# Mutating a minibinder against D,D-heptose 1,7-bisphosphate phosphatase

The target was D,D-heptose 1,7-bisphosphate phosphatase from the Parcubacteria group.

Target sequence: MEKYLILDRDGVLIKDKGYVHKIKDLELLPGVVEGLQKFRDAGYKFIVISNQAGIARGLYTRRDAERFNNKLKAILASDGIVLEKFYYCEHHPDINGRCNCRKPATGLVTKAVEEFEINLSDACFIGDKDCDIELGKNCGGITVLIDSGQYPNSVQPDFKAKNLEHAFELLKNR

Starting binder: RRLLRVLESHGFDRDDDFGSARLRLRYRDDGRDREGDVTVIYDEEDDEVFLILPDPRDPNGERVVKLSEDDEDRLERQIRR

Backbone model:
């Protein structure tokens, strides 16, 4: 039975520099490769779900986001890590109104479940913002906060970790 | 190099030293011939070419395969047509 990580991109895989979309700004966070290798060896598969409101704001295009994500895929593949698929919301409520795909709404997770047959109660939702933790709770999954200190956190996760490698150690010992 | 120029004439979407194009290609995967829409990645910084292919364990998923120099040459010739 395959287990899934539902991963945020910014603040979890890469440093969150705000509206990151340019290749030169791609910077992996410490512990990402080491952590994902450990999760992979433990039988986890990886899905990325992110909010990309910069597209709605006109700061970059869908093609810019896809190109950036392709670079991230290539970097991680060089270390033996497969990101199965990226899902992202291109909307912002102030520009597009309400949508079903912006976290903590569950529309992208629903789509991922249809494509990968994910068991949500066993899935680990890993993010650095309240919306990521709310998403995991809305889906009935296990929630892990990466505590960078960059964002205030008022929603209680199941686990709080320094990085992905630490997240693996916490989840392994549960 | 020649592959980059060929890719540029086929919708190569570049930022800095990295880009990709989505092309319908014949390619080998695990020794099997396949055909389909494939994303070709060219990383100029490291002079490496990758394909994004279906994950054989999960066909709705993807994986990245680095091409050998021989495979790069075959790709270049296919696209030039």
């Amino acid at each position: 039975m395959e287990k899934y990580l539902i991963l945020d991109r910014d603040g979890v895989l890469i440093k969150d520099k705000g509206y990151v979309h340019k290749i030169k700004d791609l910077e992996l966070l410490p512990g990402v490769v080491e952590g994902l290798q450990k999760f992979r060896d433990a039988g986890y598969k990886f899905i990325v779900i992110s909010n990309q409101a910069g597209i709605a704001r006109g700061l970059y295009t869908r093609r810019d986001a896809e190109r950036f994500n392709n670079k991230l895929k290539a970097i991680l593949a060089s270390d033996g890590i497969v990101l199965e698929k990226f899902y992202y919301c291109e909307h912002h409520p102030d520009i597009n109104g309400r949508c079903n795909c912006r976290k903590p709404a569950t529309g992208l997770v629903t789509k991922a479940v249809e494509e990968f047959e994910i068991n949500l109660s066993d899935a680990c939702f890993i993010g650095d913002k309240d919306c990521d933790i709310e998403l995991g709770k809305n889906c009935g999954g296990i929630t892990v906060l990466i505590d960078s200190g960059q964002y205030p956190n008022s929603v209680q996760p199941d686990f709080k970790a320094k990085n992905l490698e630490h997240a693996f150690e916490l989840l392994k010992n549960r | 190099r020649r592959l980059l120029r060929v890719l540029e004439s086929h919708g190569f979407d570049r930022d800095d030293d990295f880009g990709s194009a989505r092309l319908r290609l014949r390619y080998r995967d695990d020794g099997r011939d396949r055909e389909g829409d494939v994303t070709v990645i060219y990383d100029e910084e490291d002079d490496e070419v990758f394909l994004i292919l279906p994950d054989p364990r999960d066909p709705n998923g993807e994986r990245v395969v680095k091409l050998s120099e021989d495979d790069e040459d075959r790709l270049e010739r296919q696209i030039r047509r």

All structures and changes in binding were computed, with nothing measured in the lab.

## 1. G61A and V64I

The G61A/V64I mutant ranked worse than the starting binder, which remained the reference. On strand 5, V64 had rested against target K73 and A77, and isoleucine added A74. Loop position 61 still only grazed the target. Elsewhere, binder I52 lost its packing on target N70, and binder D58 on target F116, which may have outweighed the gain.

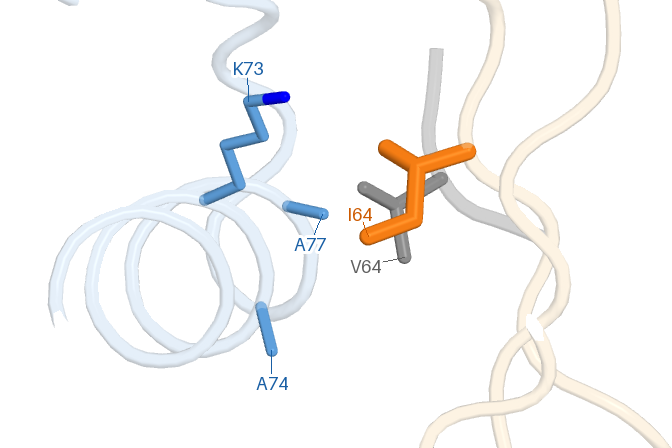
V64I beside target K73, A74 and A77, with the old side chain gray, the new one orange and target residues blue. Throughout, dashed lines are the polar contacts of just the one model drawn; some don't hold up in repeat predictions, and the text doesn't count them.

## 2. D43E, I52K, R57M and D58W

Combining D43E, I52K, R57M and D58W was predicted to impair binding severely. Binder D43 and D58 had formed salt bridges with target K71 and K45 respectively, while I52 touched target N70 and R57 lay near target K45. The mutant could not be placed reliably, and no single mutation could be blamed.

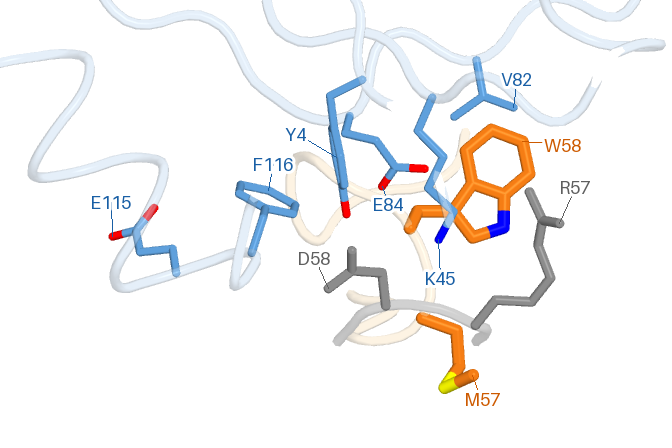
D58W and R57M laid onto the earlier pose, near target K45, E84 and F116.

## 3. D58Q

D58Q alone made the binder less likely to bind, by the model. The loop aspartate had paired with target K45 and packed against F116, though close to the negative E84. Glutamine held no lasting contact, and binder N60 switched its backbone hydrogen bond from target E115 to E84. The longer side chain probably fitted poorly.

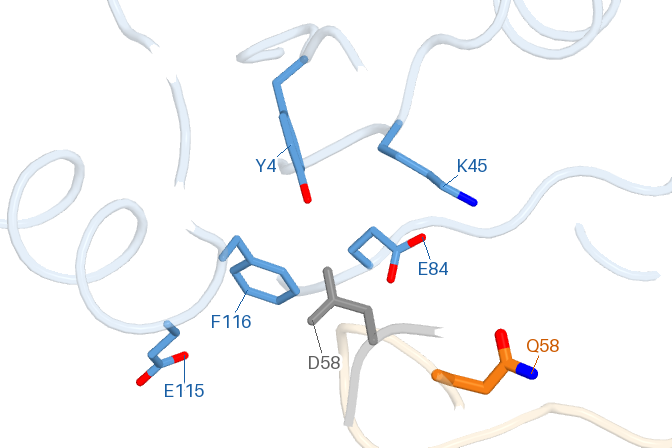
D58Q with target K45, E84, E115 and F116.

## 4. S20F

S20F was predicted to improve binding and became the reference. On strand 2, serine had only brushed target N70, whereas phenylalanine lay against target R63, E66 and R67. These charged side chains have hydrocarbon stems, which likely gave the ring a good packing surface. Binder R22 also gained a salt bridge to target E66, although binder D13 and I52 lost some packing.

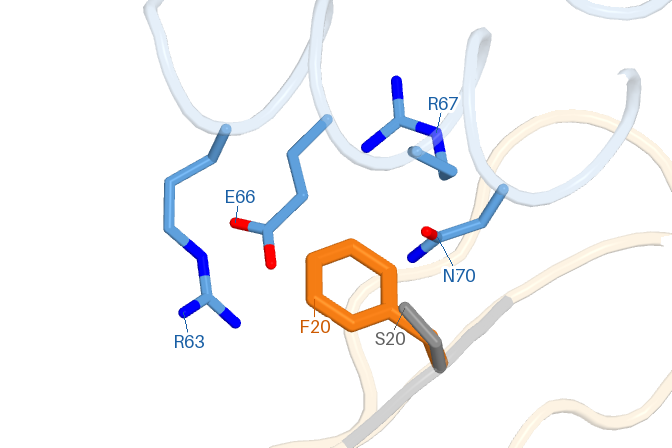
S20F among target R63, E66, R67 and N70.

## 5. R14Q, D15S, E45V and E62D

The mutant carrying R14Q, D15S, E45V and E62D ranked far worse, with no dependable pose. Binder R14 and E45 had been peripheral, but D15 had hydrogen-bonded to the backbone of target I23, and binder E62 had engaged target K73 and E84. Disturbing either anchor could have contributed.

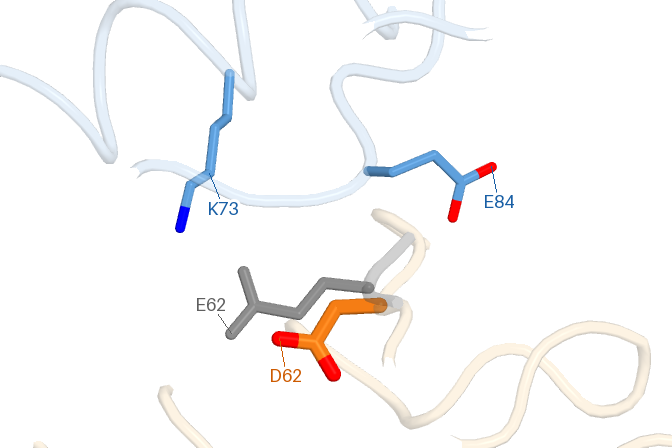
E62D laid onto the earlier pose, beside target K73 and E84.

## 6. D58E

By the model, D58E left the binder much less likely to bind, and its placement became uncertain. Glutamate kept the charge that had paired with target K45 but added a methylene. As with glutamine, length seemed to be the problem.

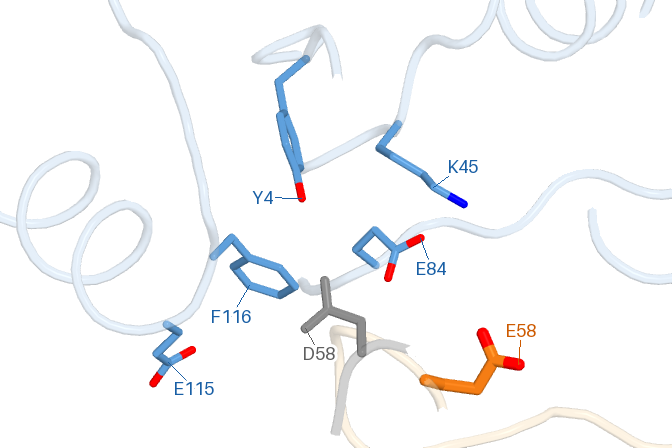
D58E near target K45, E84, E115 and F116.

## 7. D58N

D58N was predicted to be helpful and was carried forward. Asparagine gave up the salt bridge to target K45, kept the packing on F116 and gained a hydrogen bond to the E115 backbone. It plausibly preserved aspartate's fit while supplying a donor and removing repulsion from target E84.

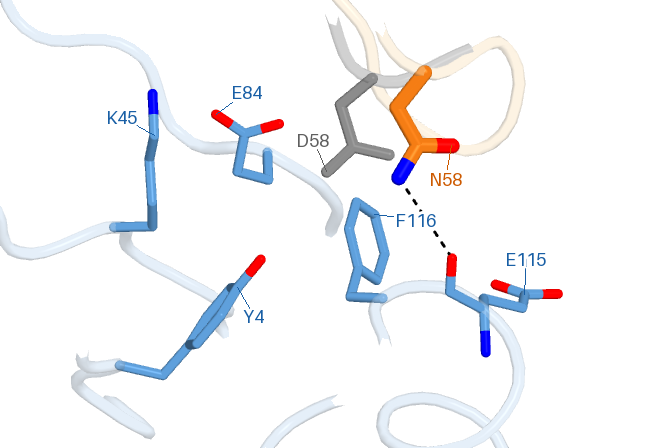
D58N with target K45, E84, E115 and F116.

## 8. N60D

The model predicted N60D to be harmful. In the same binder loop, N60 had hydrogen-bonded to the backbone of target E115. Aspartate still touched that residue, but lost the bond and set one negative charge beside another, a likely reason for the decline.

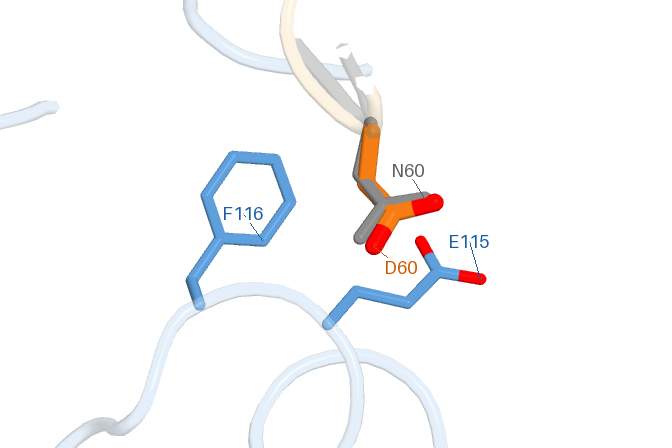
N60D beside target E115 and F116.

## 9. R22Q, D43Q, F50W and N58R

Together, R22Q, D43Q, F50W and N58R ranked far worse and gave no trustworthy pose. They removed the charges paired with target E66 and K71, enlarged the ring on target A74, and replaced the asparagine bonded to target E115. Their separate effects could not be resolved here.

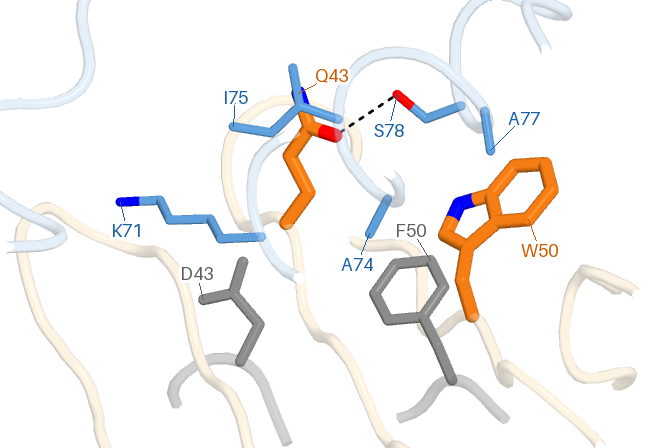
F50W and D43Q near target K71, A74, A77 and S78.

## 10. N60E

N60E was predicted to impair binding greatly. Like aspartate, glutamate kept touching target E115 but traded the hydrogen bond for a like-charge pairing. Both results suggested that an acid was unwelcome here, though the contacts did not explain why glutamate fared so badly.

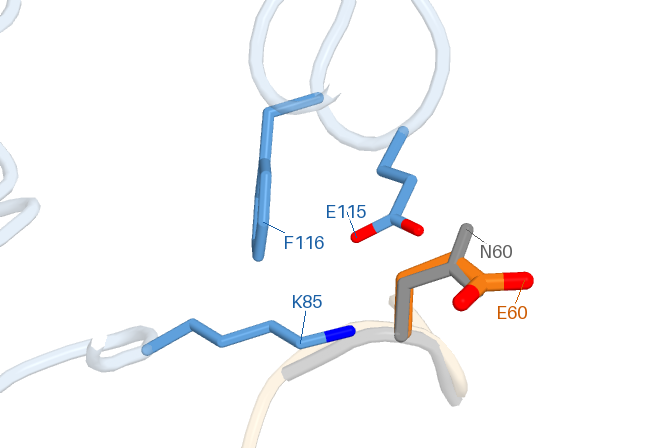
N60E with target K85, E115 and F116.

## 11. I41L and D55S

With I41L and D55S, the binder was more likely to bind, by the model, and both mutations entered the reference. On strand 3, leucine packed against target N70 as isoleucine had. Serine at loop position 55 made no stable contact but removed a negative charge near target E84, and binder D16 gained packing on target I23. Reduced repulsion was a plausible cause, but neither mutation was tested alone.

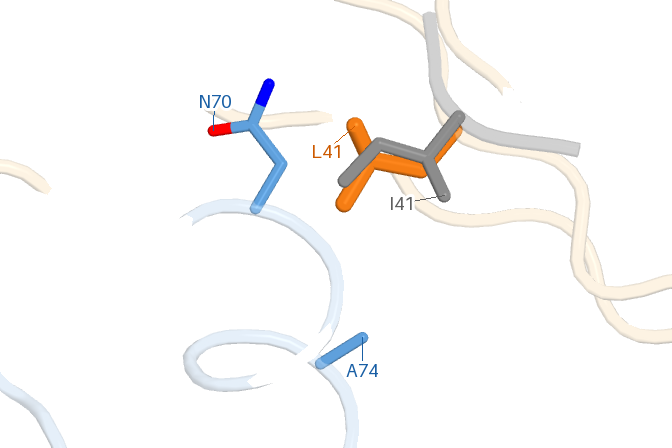
I41L beside target N70 and A74.

## 12. R22K, F50W, E69R and D71E

The combination of R22K, F50W, E69R and D71E ranked better, and all four were kept. On strand 4, F50 had covered target A74, and tryptophan extended to A77 and S78. Binder K22 preserved the salt bridge to target E66, while positions 69 and 71 on binder helix 2 made no consistent contact before or after. The broader ring was the likeliest contributor, though it was not isolated. Its presence here also suggested that F50W alone did not explain mutant 9.

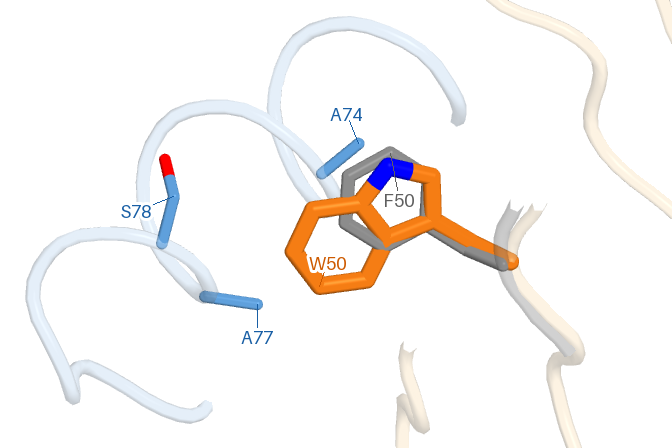
F50W against target A74, A77 and S78.

## 13. I79L

I79L was predicted to be harmless but brought no gain, so the reference stood. Neither side chain engaged the target steadily from this site on binder helix 2.

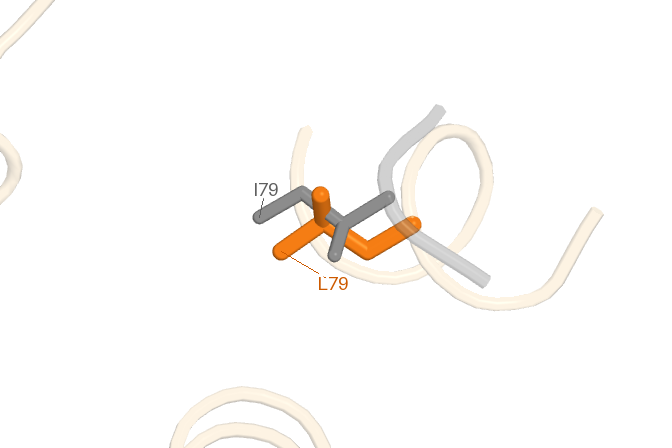
I79L, with no target residue near enough to draw.

## 14. R57L and N58H

Pairing R57L with N58H was predicted to be harmful. Leucine removed a positive charge near target K45, but histidine lost asparagine's contacts with target E115 and F116. Binder N60 shifted from target E115 to E84, and binder E62 lost its backbone bond to target E84. This fitted a preference for a small residue at 58, though R57L may have contributed.

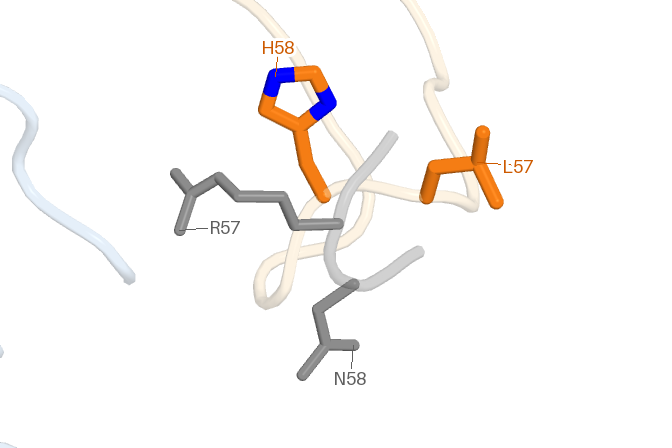
N58H and R57L, with the old binder laid onto the new pose and no target residue close enough to draw.

## 15. D13E and E62D

The D13E/E62D mutant ranked about the same and was not kept. On strand 1, D13 had bridged to target R63 and R67, whereas glutamate paired only with R63. Binder F20 gained a backbone hydrogen bond to target R63. Binder D62 retained both the salt bridge to target K73 and the backbone bond to E84, making E62D a less likely culprit in mutant 5.

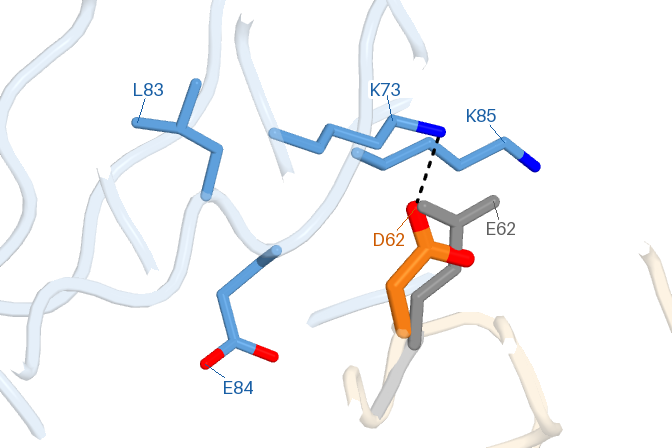
E62D near target K73, L83, E84 and K85.

## 16. D17G

D17G left predicted binding essentially unchanged, and the reference stayed. This binder loop position had no persistent target contact with either residue.

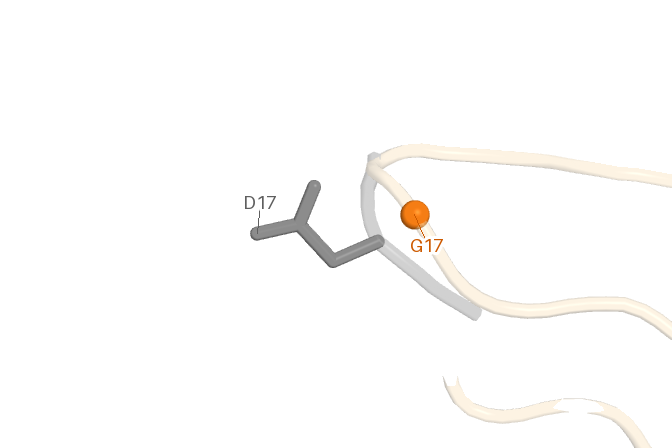
D17G, with no target residue within drawing range.

## 17. W50I

W50I ranked worse and was dropped. Tryptophan had spanned target A74, A77 and S78, while isoleucine scarcely reached A74. Such small residues leave a shallow helical surface that a broad ring probably covers better.

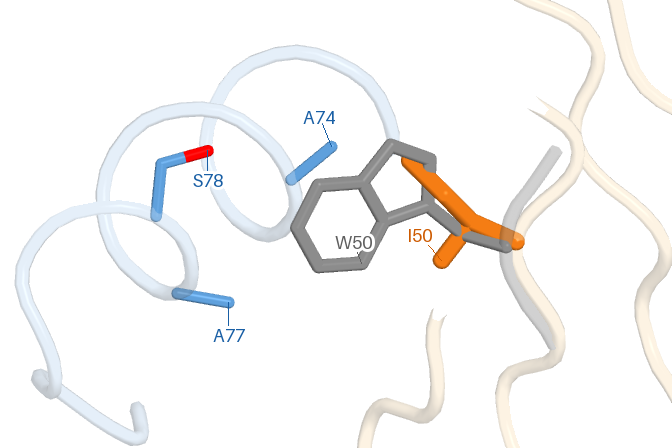
W50I beside target A74, A77 and S78.

## The final design and what the target wants

The best design was mutant 12, which carried S20F, R22K, I41L, F50W, D55S, N in place of D58, E69R and D71E. It ranked far better than the start, and its interface was predicted with confidence.

Final binder: RRLLRVLESHGFDRDDDFGFAKLRLRYRDDGRDREGDVTVLYDEEDDEVWLILPSPRNPNGERVVKLSRDEEDRLERQIRR

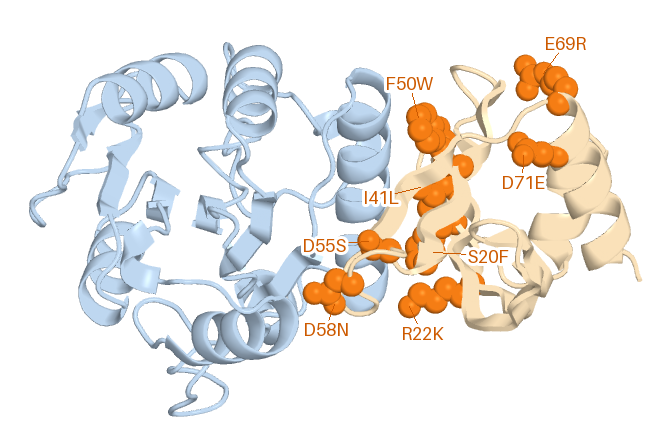
The final complex, with the target pale blue, the binder pale orange and side chains that differ from the start as orange spheres.

The predictions favored binder strands laying aromatic and aliphatic side chains along a target helix. Binder F20 covered target R63, E66 and R67, and binder F18 covered I23, R67, N70 and K71. Binder L41 and I52 met target N70, while W50 and V64 packed around target A77.

Complementary charges surrounded this packing in the model: binder acids at 13, 43 and 62 faced target R63/R67, K71 and K73, and a base at 22 faced target E66. Binder D15 and E62 also hydrogen-bonded to the target backbone. Several of these positions were never varied alone, so their individual worth remained uncertain.

In the loop facing target E84, E115 and F116, the predictions favored short, neutral hydrogen-bond donors, namely asparagine at 58 and 60. They argued against longer side chains at 58, acids at 60 and perhaps 55, and isoleucine in place of the ring at 50. Single mutations outside the interface brought no predicted gain.